The starting design is a helical minibinder of 94 residues, and its target is a glutaredoxin family protein from Niallia.

Target sequence: MLKNKKTTVYFAEYCIHCSNLKDWLKENNIPFTALNTEDPEISKELVDCGVQAIPFTVITDQKTGESQEIVGFNKAKFEEIFSL

Starting binder: PSEEEKIVMFQINLPILEIFSLLIERGSEEEKRELRRMRDEAVRAAKEEDVDRVLEIVDKAMEKFPLEDEDDRRNLQYLRNILVRLINKFKALQ

Predicted structure:
Amino acid sequence: MLKNKKTTVYFAEYCIHCSNLKDWLKENNIPFTALNTEDPEISKELVDCGVQAIPFTVITDQKTGESQEIVGFNKAKFEEIFSL
Amino acid sequence: PSEEEKIVMFQINLPILEIFSLLIERGSEEEKRELRRMRDEAVRAAKEEDVDRVLEIVDKAMEKFPLEDEDDRRNLQYLRNILVRLINKFKALQ
């Protein structure tokens, strides 16, 4: 069930809320890909999408193709998405 | 602005938000209110590409609302160093 979601987190090493989000995902055994916005190519992806803050998370349901975008780390929002 | 300038300005906005998040999280309710106003002002200055004004606002906030914890002070200085480096990079593109 949870393994049918693809989770991507845009972060920076200095970002405390990014570290907290990544730790929370690890604690709950949620696999994810982390993309470092200190890389200009990664930052370009967010500029092109009009996103202005990190952490920024894209969660795609691989069965339906539907995506959710979350700005910031709101634990309750992530608990809802992952049925925790 | 060039694509590179847009990317660097995006990168500048990130430590601005991180600096103010740290200051706000440690502040009293009264301090949070003023810090949010200063944060919004710094974000507006960044949108206007007034990077000197951005640093001025950040420095005023750090001076007016000093952090008590040694680790917090170190993190704040690290964030400021990142901001300065990016501001200098932006100016070099001008």
């Amino acid at each position: 069930m949870l393994k049918n979601k693809k989770t991507t987190v845009y972060f920076a090493e200095y970002c405390i809320h990014c570290s907290n989000l990544k730790d929370w995902l690890k604690e709950n055994n949620i696999p994810f890909t982390a993309l470092n916005t200190e890389d200009p190519e990664i930052s370009k992806e967010l500029v092109d999408c009009g996103v202005q803050a990190i952490p920024f998370t894209v969660i795609t349901d691989q069965k339906t193709g539907e995506s959710q975008e979350i700005v910031g780390f709101n634990k309750a929002k992530f608990e809802e998405i992952f049925s925790l | 602005p060039s694509e590179e300038e847009k990317i660097v300005m995006f990168q500048i906005n990130l430590p601005i938000l991180e600096i103010f998040s740290l200051l706000i999280e440690r502040g009293s309710e009264e301090e949070k209110r003023e810090l949010r106003r200063m944060r919004d002002e710094a974000v507006r200055a960044a949108k206007e590409e007034d990077v000197d004004r951005v640093l001025e606002i950040v420095d005023k906030a750090m001076e007016k609302f000093p952090l008590e914890d040694e680790d917090d002070r170190r993190n704040l200085q690290y964030l400021r160093n990142i901001l300065v480096r990016l501001i200098n990079k932006f100016k070099a593109l001008q």

Helix 1 of the binder supplies most of the interface. Along it, Glu3, Ile7, Phe10 and Gln11 meet the target's stretch from Thr37 to Gln52. Leu14 rests against the target's Tyr14, Ala53 and Ile54, while Glu18 and Glu25 reach the target's segment from Tyr14 to His17. From helix 4, the binder's Tyr78, Leu79 and Ile82 gather around the target's Tyr14.

All structures and outcomes here are computed predictions, and none comes from an assay. Each candidate makes one mutation in the binder and is compared with the parent sequence, the best design up to that point.

## Candidate 1: R37K

Is the predicted effect of R37K on affinity positive, negative, or null?

Result: Null. Position 37 lies on the binder's helix 2, where neither arginine nor lysine makes lasting contact with the target. The swap also preserves the positive charge. The parent keeps Arg37.

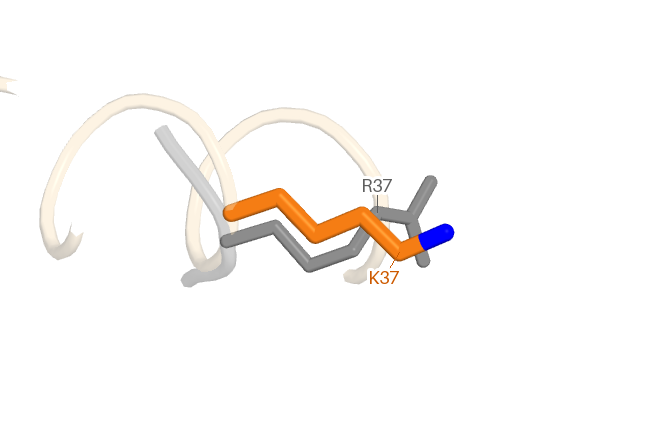
R37K, with the old side chain gray and the new one orange; target residues, blue in the close-ups, are too distant to appear here. In every panel, a dashed line is a polar contact in that particular model; the discussion ignores those that don't recur across predictions.

## Candidate 2: L14Y

Is the L14Y variant predicted to be the better binder?

Result: No, it is predicted to be much worse. The binder's Leu14 nestles against the target's Tyr14, Ala53 and Ile54. With tyrosine, the complex cannot be modelled reliably, so its contacts are unknown. A large, rigid ring may not fit this space. Leucine stays.

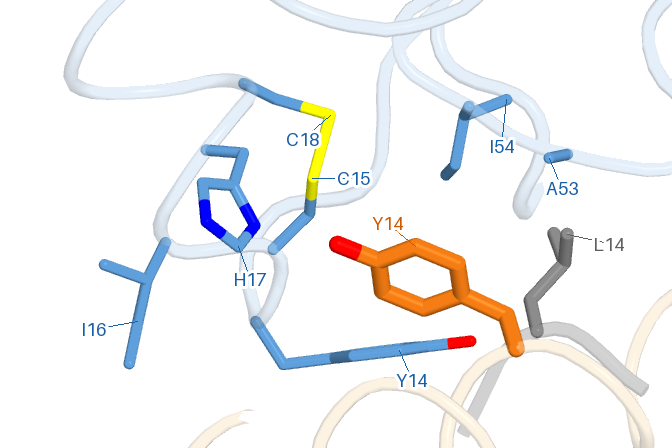
L14Y beside the target's Tyr14, Ala53 and Ile54.

## Candidate 3: Q11H

Would you expect Q11H to loosen the binder's hold?

Result: Yes, the predicted hold loosens sharply. The binder's Gln11 hydrogen-bonds to the target's Ser43 and Thr37 backbone. Histidine keeps the Thr37 bond and adds one to the target's Tyr14, but gives up Ser43.

New contacts form at the target's Ile16 and His17, while the binder's Ile7 loses the target's Pro40 and Lys44. The ring probably shifts how helix 1 sits, and Gln11 is retained.

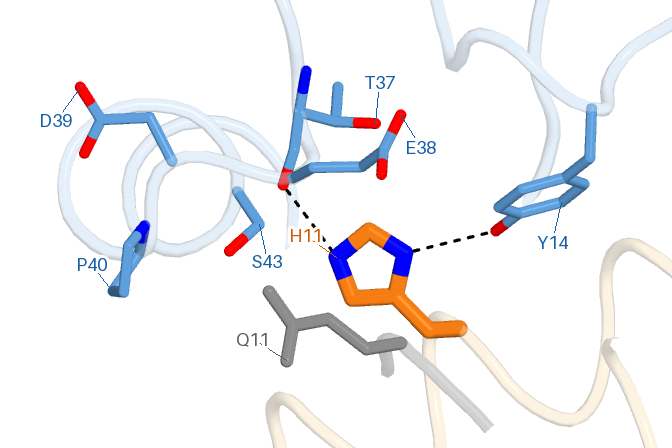
Q11H with the target's Tyr14, Thr37 and Ser43.

## Candidate 4: F10S

Is the F10S variant a stronger binder in the prediction?

Result: No, it comes out far weaker. Phe10, on helix 1, covers the target's Ser43, Leu46, Val47 and Gln52. The serine variant yields no trustworthy arrangement of the complex, likely because a small polar group cannot bury this partly hydrophobic patch. Phe10 remains.

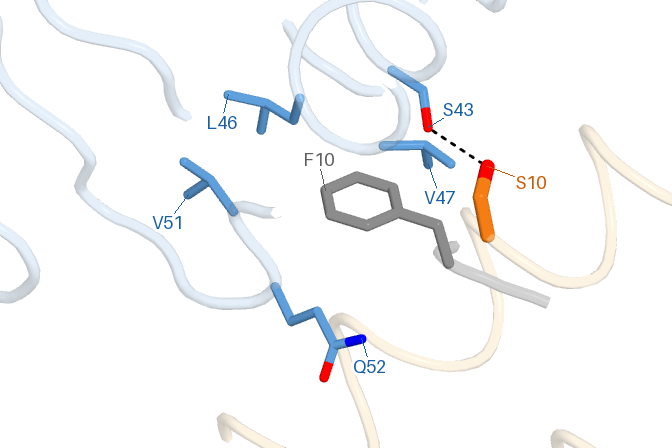
F10S facing the target's Ser43, Leu46, Val47 and Gln52.

## Candidate 5: N75H

Is N75H predicted to be deleterious to binding?

Result: No, it is predicted to be advantageous. Asn75, on helix 4, only grazes the target's Ile16. Histidine lies against that side chain and hydrogen-bonds to the backbone of the target's Tyr14. Either contact could help, and this candidate cannot separate them. N75H joins the parent sequence.

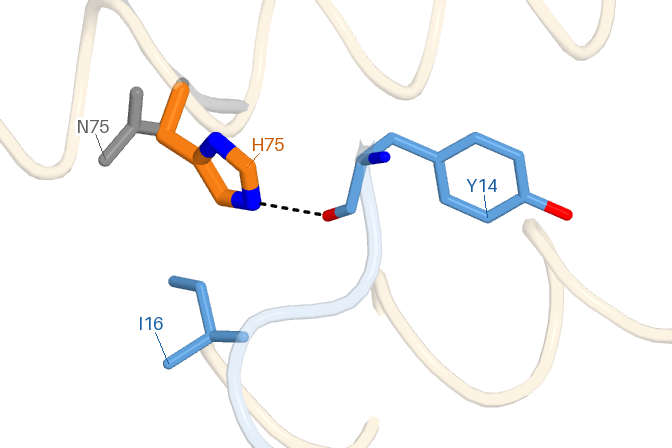
N75H next to the target's Tyr14 and Ile16.

## Candidate 6: E18Y

Does E18Y have a positive, negative, or null effect on computed affinity?

Result: Strongly negative. In this parent, the binder's Glu18 leans on the target's Tyr14 and Cys15. Tyrosine keeps both, reaches the target's His17 and Ile54, and hydrogen-bonds to the Ile54 backbone. Meanwhile, the binder's Glu25 loses its bond to His17.

These contacts do not readily explain so large a drop, though the extra bulk or missing charge may matter. Glu18 stays.

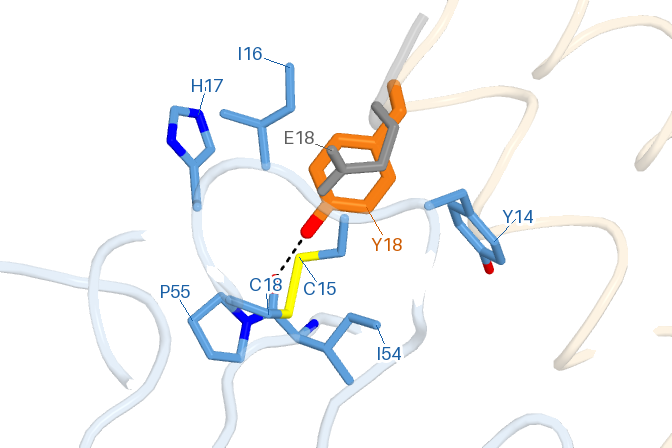
E18Y among the target's Tyr14, Cys15, His17 and Ile54.

## Candidate 7: Y78K

Is Y78K predicted to make a better binder?

Result: No, the two are predicted to be comparable. Tyr78, on helix 4, touches the target's Tyr14, whereas lysine finds no stable partner on the target. That contact between rings seems to contribute little. With no gain, the parent keeps Tyr78.

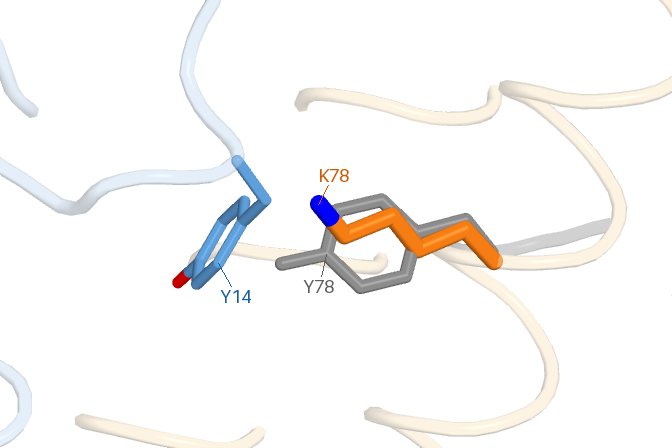
Y78K near the target's Tyr14.

## Candidate 8: P15A

Should we expect P15A to loosen the binder's grip?

Result: No, the predicted grip tightens. The binder's Pro15 sits within helix 1 against the target's Tyr14, which alanine hardly reaches. However, the binder's Glu18 regains a hydrogen bond to the target's Ile16 backbone, present at the start but absent after N75H.

Proline lacks the backbone NH that helices use for hydrogen bonding, so alanine may give a more regular helix that positions Glu18 better. The parent now carries N75H and P15A.

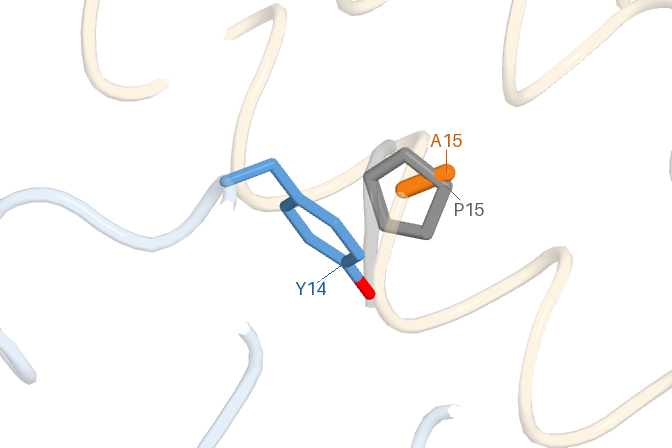
P15A beside the target's Tyr14.

## Candidate 9: L14H

Is the L14H variant modelled as a stronger binder?

Result: No, it is modelled as much weaker. The binder's Leu14 now contacts the target's Ala53 and Ile54, both nonpolar. Histidine, like tyrosine earlier, leaves the binder's placement uncertain. Both are flat rings bearing polar groups, which suggests that this site prefers a branched, nonpolar side chain. Leu14 is kept.

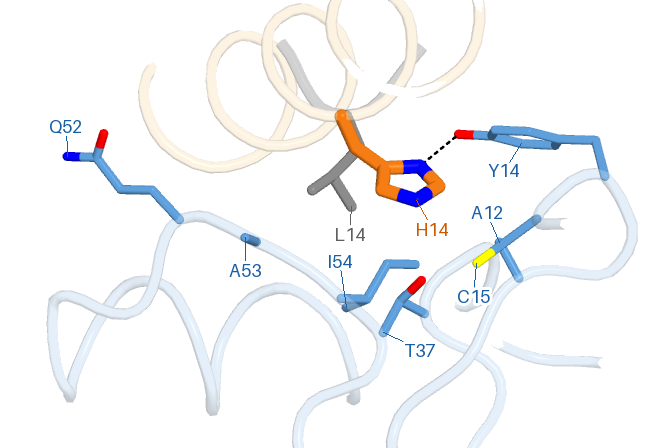
L14H with the target's Tyr14, Ala53 and Ile54.

## Candidate 10: I7V

Does I7V harm predicted binding?

Result: No, it is neutral. Valine is one carbon smaller than isoleucine, yet from helix 1 it still meets the target's Pro40 and Lys44. That extra carbon appears unnecessary. Ile7 stays in the parent.

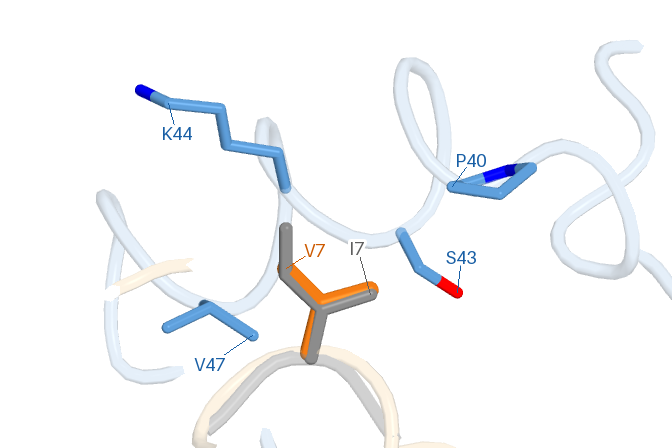
I7V against the target's Pro40 and Lys44.

## Candidate 11: H75F

Is the expected effect of H75F on affinity positive, negative, or null?

Result: Null. Phenylalanine gives up histidine's contact with the target's Tyr14, including the backbone hydrogen bond, but still lies against the target's Ile16. Since both rings do about equally well, covering Ile16 may be what lifts this position above asparagine. Alternatively, a more hydrophobic ring may offset the lost bond. His75 remains.

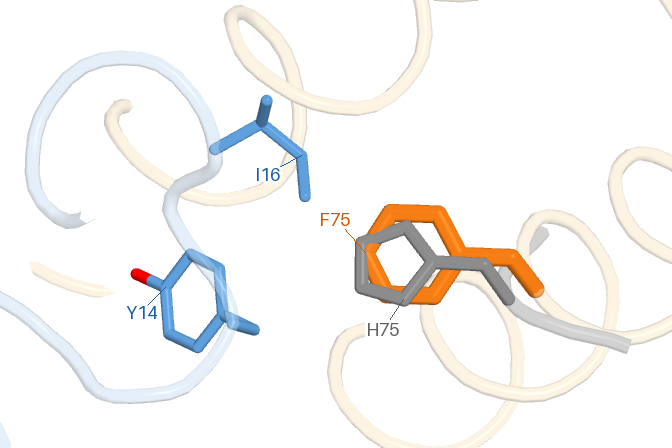
H75F next to the target's Tyr14 and Ile16.

## Candidate 12: E18G

Is the E18G variant predicted to bind better than its parent?

Result: No, it is predicted to bind far worse. Glycine forfeits Glu18's contacts with the target's Tyr14 and Cys15 and its bond to the Ile16 backbone. The binder's His75 also comes away from Ile16, and glycine may destabilize helix 1 besides.

Both a larger and a smaller replacement fare badly, suggesting that glutamate's length and carboxylate suit this spot. It is retained.

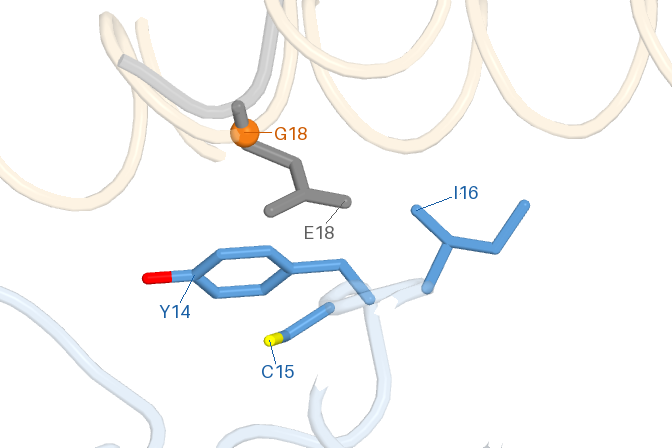
E18G facing the target's Tyr14, Cys15 and Ile16.

## Candidate 13: Y78K

With Ala15 now in the binder, would you expect Y78K to loosen its hold?

Result: No, the predicted hold is about the same. Lysine again drops the contact with the target's Tyr14. Seeing this in two parents strengthens the inference that the binder's Tyr78 is dispensable, though it stays in the sequence.

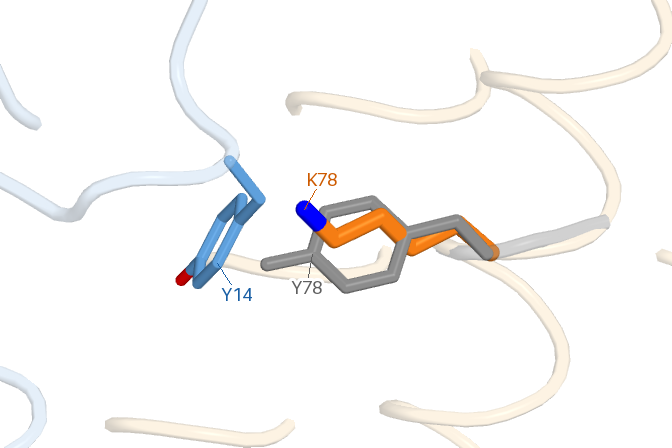
Y78K and the target's Tyr14.

## Candidate 14: K32R

Does K32R give a stronger binder in the model?

Result: No, it is predicted to bind about as well. This exchange on helix 2 conserves charge, and neither side chain engages the target consistently. The parent keeps Lys32.

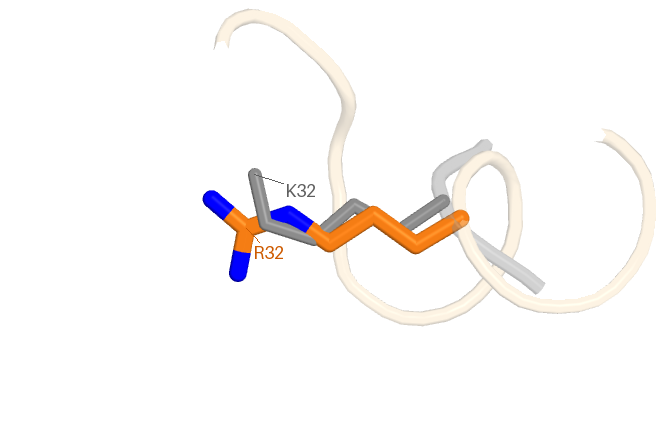
K32R, with no target residue near enough to draw.

## Candidate 15: E25S

Is E25S expected to be deleterious to binding?

Result: No, it is predicted to be neutral. The binder's Glu25 hydrogen-bonds to the target's His17, and the shorter serine does not. This bond lies at one end of the interface, where water could plausibly replace it at little cost. Glu25 stays.

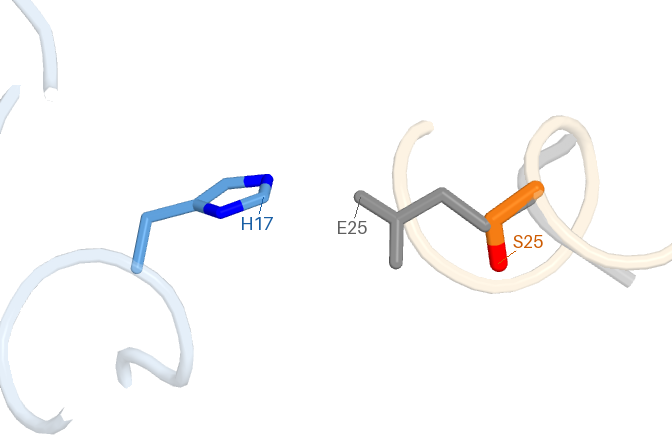
E25S near the target's His17.

## Candidate 16: K6R

Is the computed effect of K6R on affinity positive, negative, or null?

Result: Null. From helix 1, lysine and arginine both just brush the target's Val47. A hydrogen bond appears between the binder's Ser21 and the target's His17, with no evident benefit. Lys6 is kept.

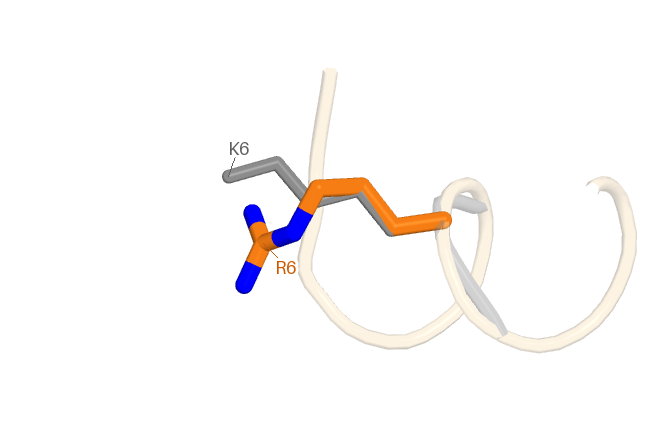
K6R, shown with no target residue in drawing range.

## Candidate 17: L79R

Is the L79R variant predicted to be the better binder?

Result: No, it is predicted to be much worse. Leu79, on helix 4, sits against the target's Tyr14. Arginine hydrogen-bonds to that residue's backbone instead, while the binder's His75 loses both its own bond there and its contact with the target's Ile16. The binder's Ser21 bonds to the target's His17.

The long, charged side chain probably displaces His75 while sacrificing a hydrophobic contact. Leu79 remains.

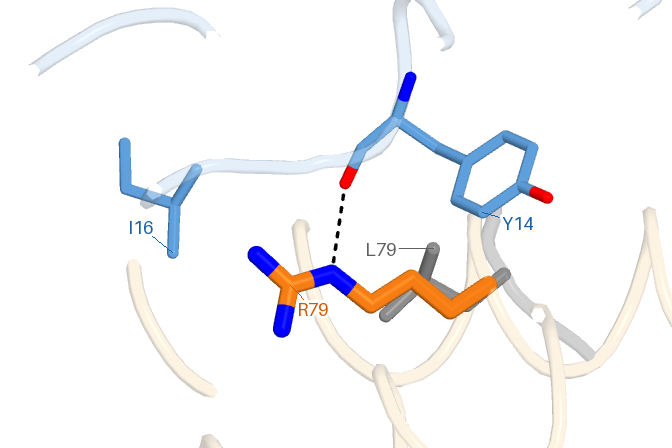
L79R beside the target's Tyr14 and Ile16.

## The resulting design

The best design is the starting sequence plus P15A and N75H. It is predicted to bind better than the start, and its interface is modelled with confidence.

Final binder: PSEEEKIVMFQINLAILEIFSLLIERGSEEEKRELRRMRDEAVRAAKEEDVDRVLEIVDKAMEKFPLEDEDDRRHLQYLRNILVRLINKFKALQ

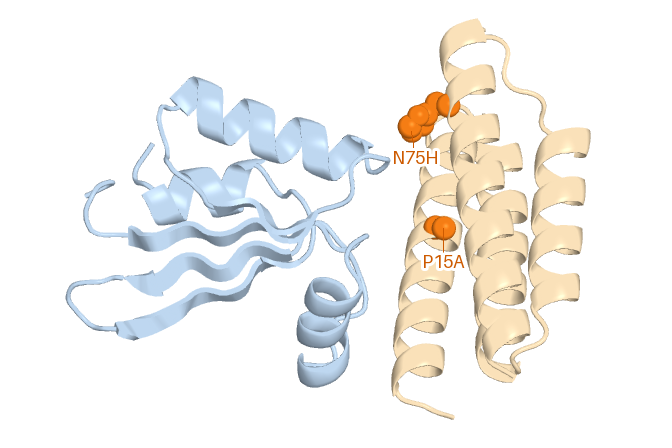
The final complex, with the target pale blue, the binder pale orange, and the P15A and N75H side chains as orange spheres.

## What this target wants

The predictions favor hydrophobic side chains at three binder positions: Phe10 over the target's Leu46 and Val47, Leu14 against its Ala53 and Ile54, and Leu79 against its Tyr14. They also favor two flexible polar residues, with Gln11 bonding to the target's Thr37 backbone and Ser43, and Glu18 to its Ile16 backbone.

Binder position 75 does best with a ring, histidine or phenylalanine, against the target's Ile16, and position 15 does better with alanine than proline. The binder tolerates valine at 7, serine at 25, lysine at 78, and lysine–arginine swaps at 6, 32 and 37.

The predictions argue against serine at binder position 10, histidine at 11, polar rings at 14, tyrosine or glycine at 18, and arginine at 79. Added contacts alone are a poor guide: Q11H, E18Y and L79R each form a new hydrogen bond, yet each disturbs another part of the interface and is predicted to bind far worse.